Side-chain preferences of a minibinder against a PIG-L family deacetylase

A phenylalanine on one of the target's helices is the landmark of this site, which also holds aliphatic side chains, several acids and a tyrosine-bearing loop. The target is a PIG-L family deacetylase from Alphaproteobacteria, and the binder is a helical protein of 94 residues. All structures and binding outcomes described here are computed predictions, not measurements.

Target sequence: MIKSVFRKSSPRRNSNAKLNEQVEREGTFPPVPEQERAAYSGRMELIEKLRSGETIDEPIAVVAAHPDDETVGIGSRLRRITDLTLIHITDGAPRGPANAQRAGFADWRAYAEAREQELACALDVLGASGAARCAYGFPDQAAVFHVDEIAERLAHDLSSVAAVLSHPYEHGHPDHDSVALAVSIACRLREARGQMAPLRLEFASYHLAGAPVFGRFRPHPLHPETAIELTAPELAIKQAALG

Starting binder: MRNRERLRRFSRAFKEIMEEFEREIGDDDENPAEKAERLLERFIKIAEQSRNPGAVEVLRRVARRVRTLSDPSPERAIEELKQLFLEFLLAFLD

Structure prediction before any mutation:
Amino acid sequence: MIKSVFRKSSPRRNSNAKLNEQVEREGTFPPVPEQERAAYSGRMELIEKLRSGETIDEPIAVVAAHPDDETVGIGSRLRRITDLTLIHITDGAPRGPANAQRAGFADWRAYAEAREQELACALDVLGASGAARCAYGFPDQAAVFHVDEIAERLAHDLSSVAAVLSHPYEHGHPDHDSVALAVSIACRLREARGQMAPLRLEFASYHLAGAPVFGRFRPHPLHPETAIELTAPELAIKQAALG
Amino acid sequence: MRNRERLRRFSRAFKEIMEEFEREIGDDDENPAEKAERLLERFIKIAEQSRNPGAVEVLRRVARRVRTLSDPSPERAIEELKQLFLEFLLAFLD
């Protein structure tokens, strides 16, 4: 059971793998430039605050592919971020009529609105309703087609944050991987322009075995499914460990 | 800057290929893996204009992987093509 599984960004496969191997093998970090040591220390301080539940006063962006990814990945720690910007890349509604119909909605717009309402309720439960919110409005399942546009918008929208929390590139869900790549590109664009890039952290996502349903709306109103509403301490621990 | 313009072109080309694939999903004349491979060869020709042989080799390797899929569903083929494009972008940006 993990409560908060956060790690430093995974920008390029080979670079991260080499560094991680050196740390694991030697038990100490290799000699690195002062700026790299400071960035590593800054990320470790943020990870520890997220783990311990300390208040985070630095401006933080959370970039999620779908409404609810932030709840699954970060959960109750969202309320500890006092200057939070929550950016959703997709609205969580695939545009095919069959997808909305299967979820019980007349069309994708009704489906997307329901996802937004469920998000607002979840953020209230989590104590994060005060977050600044930015919705890019791409269709669910379509982030891969817009990596260039997403990266450019993120390069602007991440201009005032100290750190960004987002998906790992895990060779799994294409929307998550597309967002992870777009965040990486956005940070590289800022560096190339002589601008400060935020520290990059990743939140672990729970991957349900069998048939994960990303476009699913909450069940019937009499049967709420939010894990936070069922937050007995044991359930909260299981939710965090699955992330 | 040139990489930004190339990224935009690759994304548009891939989107057009995927839209064509999705429009033709109900075509019973060709299985999804063969259709995906044919459309992918069009993308490889566009990617060769990048003059990045390492990224093109990644595309060719993943295209060979798609060919080994035995009778994939259309949904499986779509997912593999999306992952292929992301692997290309990752290699292209290295």

Helix 1 of the binder lies against the target's Phe145, Asp148 and Glu152, while helix 4 covers the target's Val144, Tyr169, Pro174 and Leu181. All mutations are in the binder. Each mutant is built on and compared with the incumbent, the best design so far.

1. Next to the starting design, R4I is predicted to bind better. Arg4, in helix 1, forms a salt bridge with the target's Glu152 but sits near the like charge of its Arg193. Ile4 packs against Glu152 and Leu189 of the target, and the binder's Arg8 takes over the bridge. Relief of repulsion probably explains the gain, and this mutant becomes the incumbent.

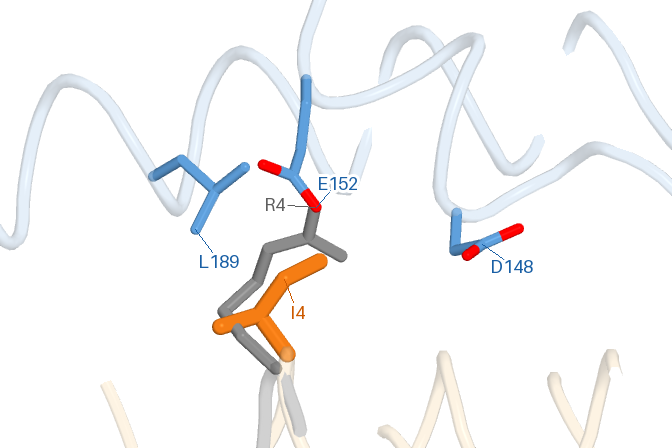
R4I beside Asp148, Glu152 and Leu189, with the old side chain gray, the new one orange and target residues blue. Here and below, any dashes link polar atoms that lie close in one sampled model; the text follows the consensus of the predictions, so the two can differ.

2. Consider L89V, in helix 4. It leaves predicted binding about the same. Leucine reaches the target's Val147 and Leu181, whereas the shorter valine meets only Leu181. The Val147 contact appears dispensable, and the incumbent stays.

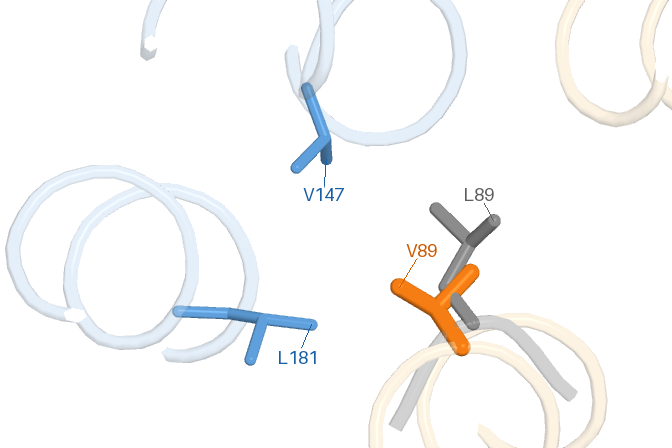
L89V with the target's Val147 and Leu181.

3. With K15Y+K82S+L86V in place, the binder is expected to bind far more loosely. Tyr15 still rests on the target's Phe145, but Ser82 gives up lysine's hydrogen bond to the target's Gln141 backbone and its packing on Phe145. Val86 no longer reaches the target's Pro174 or Leu181. Either shortening could be costly; their effects cannot be separated, and the set is dropped.

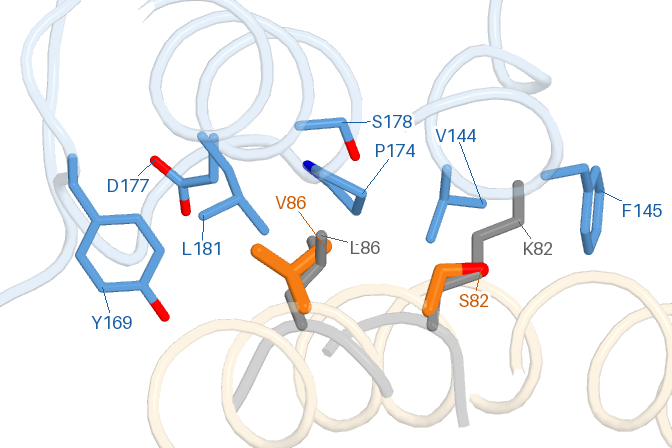
L86V and K82S amid the target's Val144, Phe145, Pro174 and Leu181.

4. Compared with the incumbent, S11A+Q83M+L90I is predicted to bind about equally well. Ala11 only grazes the target's Phe145 and Asp148. Met83 trades glutamine's hydrogen bonds to the target's Tyr169 and Asp177 for packing on Pro174, and Ile90 keeps Tyr169 and Leu181 while losing the target's Arg12. Those hydrogen bonds seem replaceable, but nothing is carried forward.

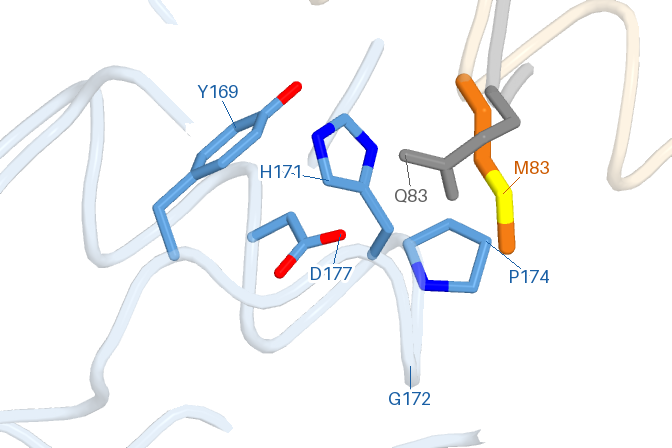
Q83M near the target's Tyr169, His171, Pro174 and Asp177.

5. Take L86R+E87N+L90S. It greatly harms predicted binding and is discarded. No reliable bound arrangement emerges, so only the old contacts can be described: both leucines pack on the target's Tyr169 and Leu181, and Glu87 hydrogen-bonds to its Tyr169 and His171. Replacing the leucines with polar residues plausibly strips helix 4 of its hydrophobic footing.

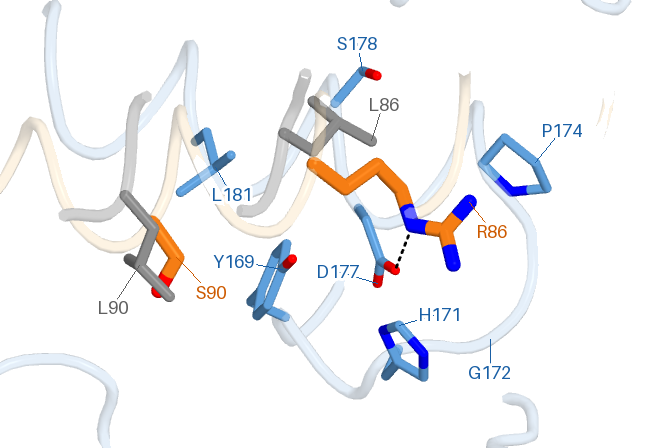
L86R and L90S with the target's Tyr169, Pro174 and Leu181.

6. Once L89W is introduced, the binder is modelled as binding far more loosely. Tryptophan keeps the target's Val147 and Leu181 and extends to its Asp148 and Ile185, both of which the binder's Leu7 loses. The bulky indole probably crowds helix 1 away, so a wider reach is no benefit. Leucine is retained.

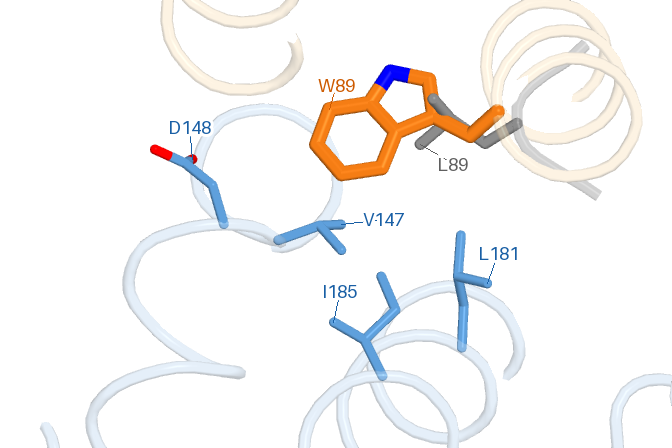
L89W among the target's Val147, Asp148, Leu181 and Ile185.

7. Next to the incumbent, L7I+S11V+Q83K is predicted to bind better. Ile7 keeps the target's Ile185 but leaves Asp148, with which the binder's Arg8 gains a salt bridge. Val11 adds packing on the target's Phe145, a natural partner for a nonpolar side chain. Lys83 exchanges glutamine's hydrogen bonds for packing on the target's Gly172 and Pro174. No single mutation can be credited, and all three pass into the new incumbent.

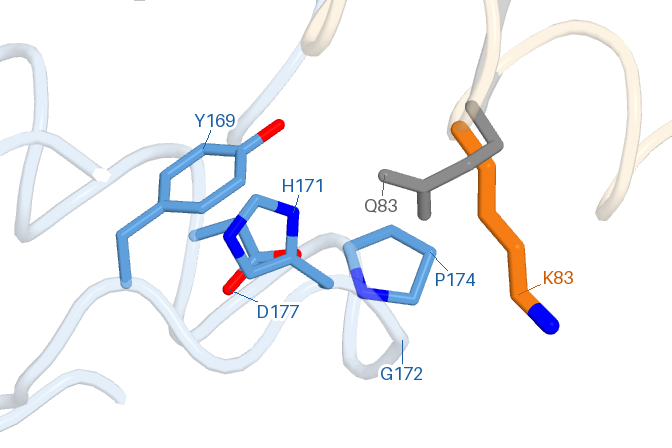
Q83K beside the target's Tyr169, Gly172, Pro174 and Asp177.

8. Consider M1W+K15I+L86R. It hurts predicted binding. Trp1 leaves the target's Arg193 to spread over Ile185, Arg188, Leu189 and Ala192, and Ile15 stays on its Phe145. Arg86 loses the target's Leu181 and the backbone hydrogen bond to Tyr169. A charge in this largely nonpolar spot may be the cause, although helix 1 also sheds contacts. The incumbent stands.

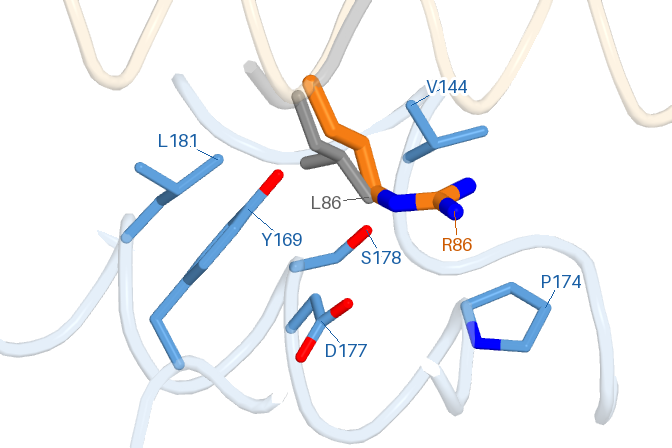
L86R with the target's Val144, Tyr169, Asp177 and Leu181.

9. With L86M+L93A+D94Q in place, the binder is expected to bind more loosely. Met86 loses the target's Pro174 and Asp177, along with the backbone bond to Tyr169. Ala93 retains a backbone bond to the target's Arg188 but falls short of Ile185, and Gln94 gives up a faint contact with the target's Arg13 and Asn14. Thinner packing along helix 4 is a likely reason, and the set is not kept.

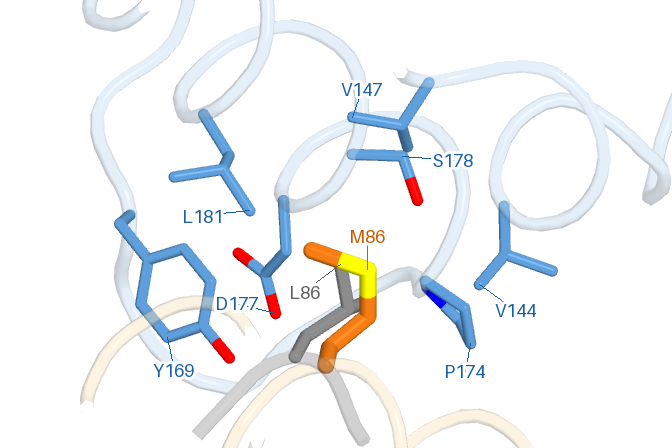
L86M with the target's Val144, Tyr169, Pro174 and Leu181.

10. Against the incumbent, K15R is predicted to bind about as well. Arginine packs on the target's Phe145 as lysine does and adds a hydrogen bond to its backbone. That gain may be offset by the loss of the bond between the binder's Leu86 and the target's Tyr169. Lysine stays.

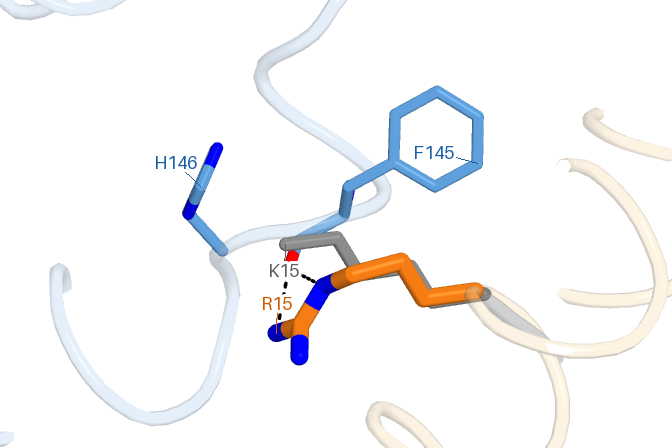
K15R beside the target's Phe145 and His146.

11. Take K15R+D27E+E79T. It makes no real difference to predicted binding. Arg15 again bonds to the target's Phe145 backbone, loop position 27 makes no lasting target contact with either acid, and Thr79 packs on the target's Pro174 as glutamate does. Position 79 evidently needs no charge, and the incumbent is unchanged.

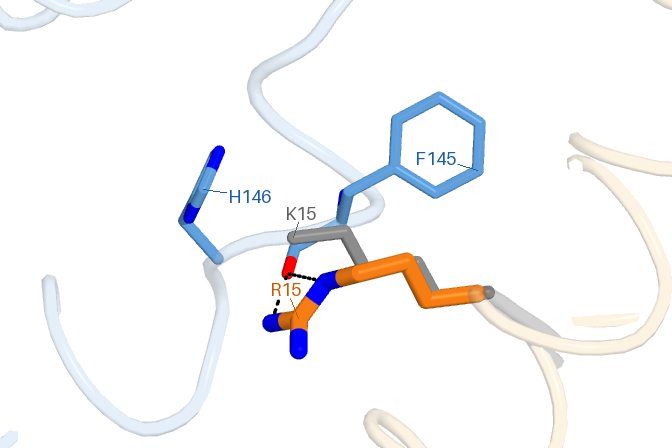
K15R in this mutant, with the target's Phe145 and His146.

12. Once M1Y+V11F+E87Y is introduced, the binder is modelled as binding far more loosely. Tyr1 moves from the target's Arg193 to Ala192, and Phe11 swaps the target's Phe145 for Val147. Tyr87 forfeits glutamate's side-chain hydrogen bonds to the target's Tyr169 and His171. The binder's Ile4 and Ile7 also lose packing, suggesting that added bulk displaces helix 1, though the lost bonds may matter as much. None is kept.

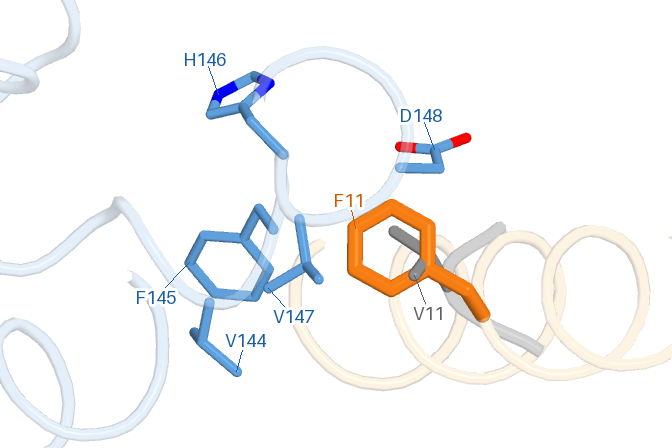
V11F near the target's Phe145, Val147 and Asp148.

13. Next to the incumbent, I4M is predicted to bind about equally well. Methionine covers the target's Asp148, Glu152 and Leu189 just as isoleucine does. This fits the idea that shedding the positive charge matters more than exact shape. Ile4 remains.

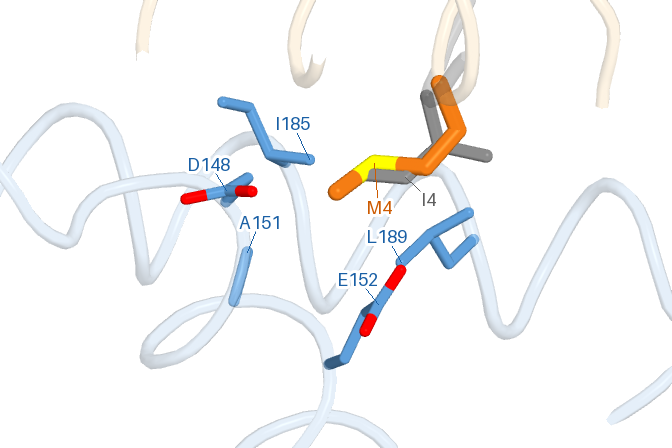
I4M with the target's Asp148, Glu152 and Leu189.

14. Consider I4Q+R8P+L90A. It leaves predicted binding much the same. The uncharged Gln4 packs on the target's Arg188 and Leu189, and Ala90 still touches its Tyr169 and Leu181. Pro8 loses arginine's salt bridges to the target's Asp148 and Glu152, which therefore seem inessential. Proline usually disrupts helices, and the contacts do not explain its tolerance here. The incumbent is retained.

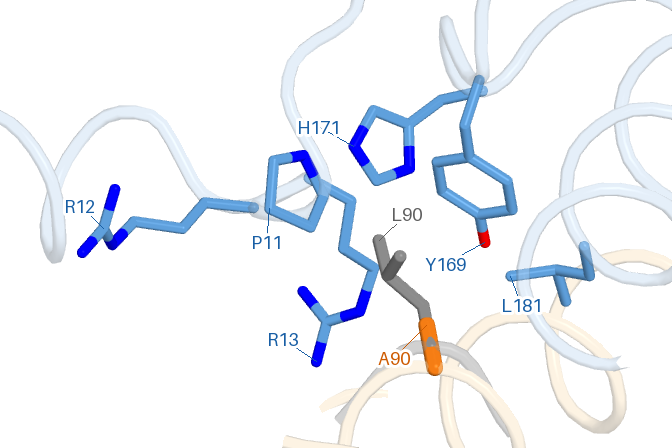
L90A near the target's Arg12, Tyr169 and Leu181.

15. With E20D+K35L+L39A in place, the binder is expected to bind more tightly. Position 20, in helix 1, and positions 35 and 39, in helix 2, have no steady contact with the target before or after. The binder's Met1 gains packing on the target's Arg188, which hardly explains the result; an indirect effect on the fold is possible. This mutant becomes the incumbent.

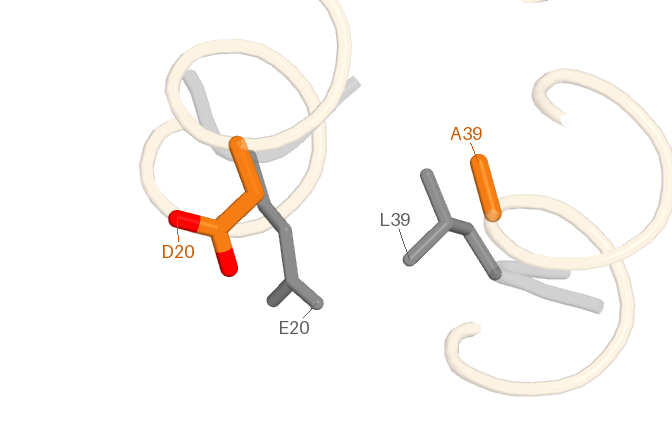
E20D and L39A, with no target residue near enough to be drawn.

16. Compared with the incumbent, M18Y+L89M+L90I is predicted to bind worse. Tyr18 stays on the target's Phe145 and Met89 on its Leu181, but Ile90 loses Leu181, and the binder's Lys83 leaves the target's Gly172 and Pro174. Since L90I is tolerated in mutant 4, the cost may lie in the other mutations or the combination. The set is dropped.

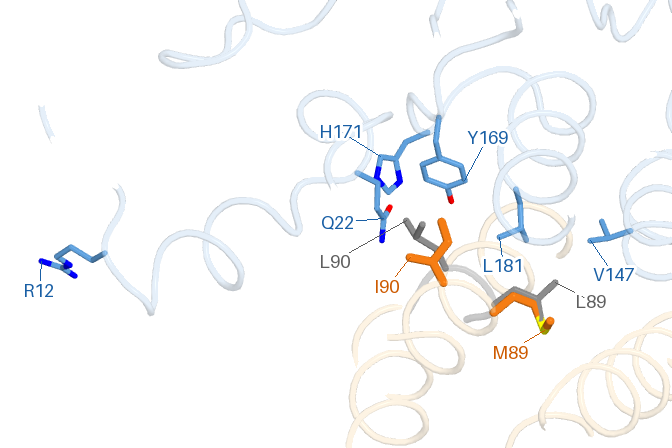
L90I and L89M with the target's Val147, Tyr169 and Leu181.

17. Take R2T+F21Y+E87D. It does not appreciably change predicted binding. Positions 2 and 21, in helix 1, make no persistent target contact with either residue. Asp87 loses packing on the target's Tyr169 but preserves the hydrogen bonds to Tyr169 and His171, so the shorter acid appears sufficient. The incumbent stays.

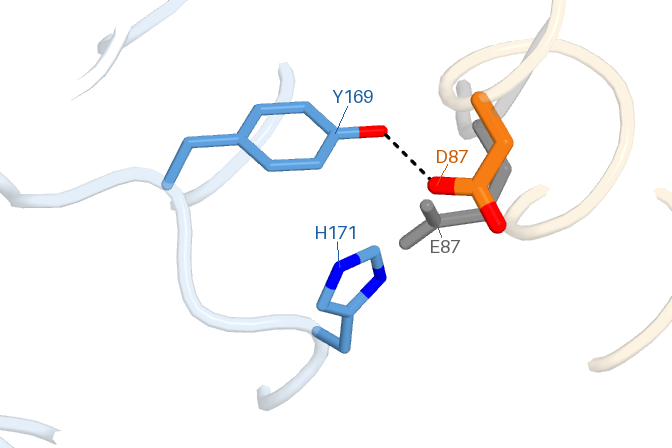
E87D with the target's Tyr169 and His171.

The best design is mutant 15, carrying R4I+L7I+S11V+E20D+K35L+L39A+Q83K. It is predicted to bind far better than the starting design, and its interface is modelled with confidence.

Final binder: MRNIERIRRFVRAFKEIMEDFEREIGDDDENPAELAERALERFIKIAEQSRNPGAVEVLRRVARRVRTLSDPSPERAIEELKKLFLEFLLAFLD

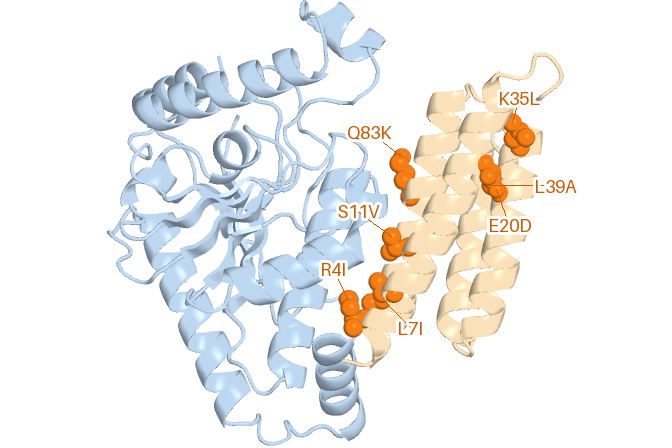
The final complex, with the target pale blue, the binder pale orange and side chains that differ from the start as orange spheres.

Along binder helix 1, the predictions favor an uncharged residue at position 4, against the target's Leu189, and compact aliphatics such as Ile7 and Val11, against its Ile185 and Phe145. The binder's Phe14, Lys15 and Met18 complete the cover of Phe145. Extra salt bridges or hydrogen bonds in this helix show no clear benefit.

Along helix 4, they favor leucine at position 86, facing the target's Val144, Tyr169, Pro174 and Leu181; every mutant replacing it fares worse, although it is never changed alone. They also favor keeping Lys82 near the target's Gln141, an acid at 87 for its Tyr169 and His171, and small or medium aliphatics at 89 and 90 over its Leu181, with Leu93 on its Ile185. The clearest thing to avoid is tryptophan at 89. With less certainty, the predictions also disfavor aromatics at 1, 11 and 87, and shortened or charged side chains at 86.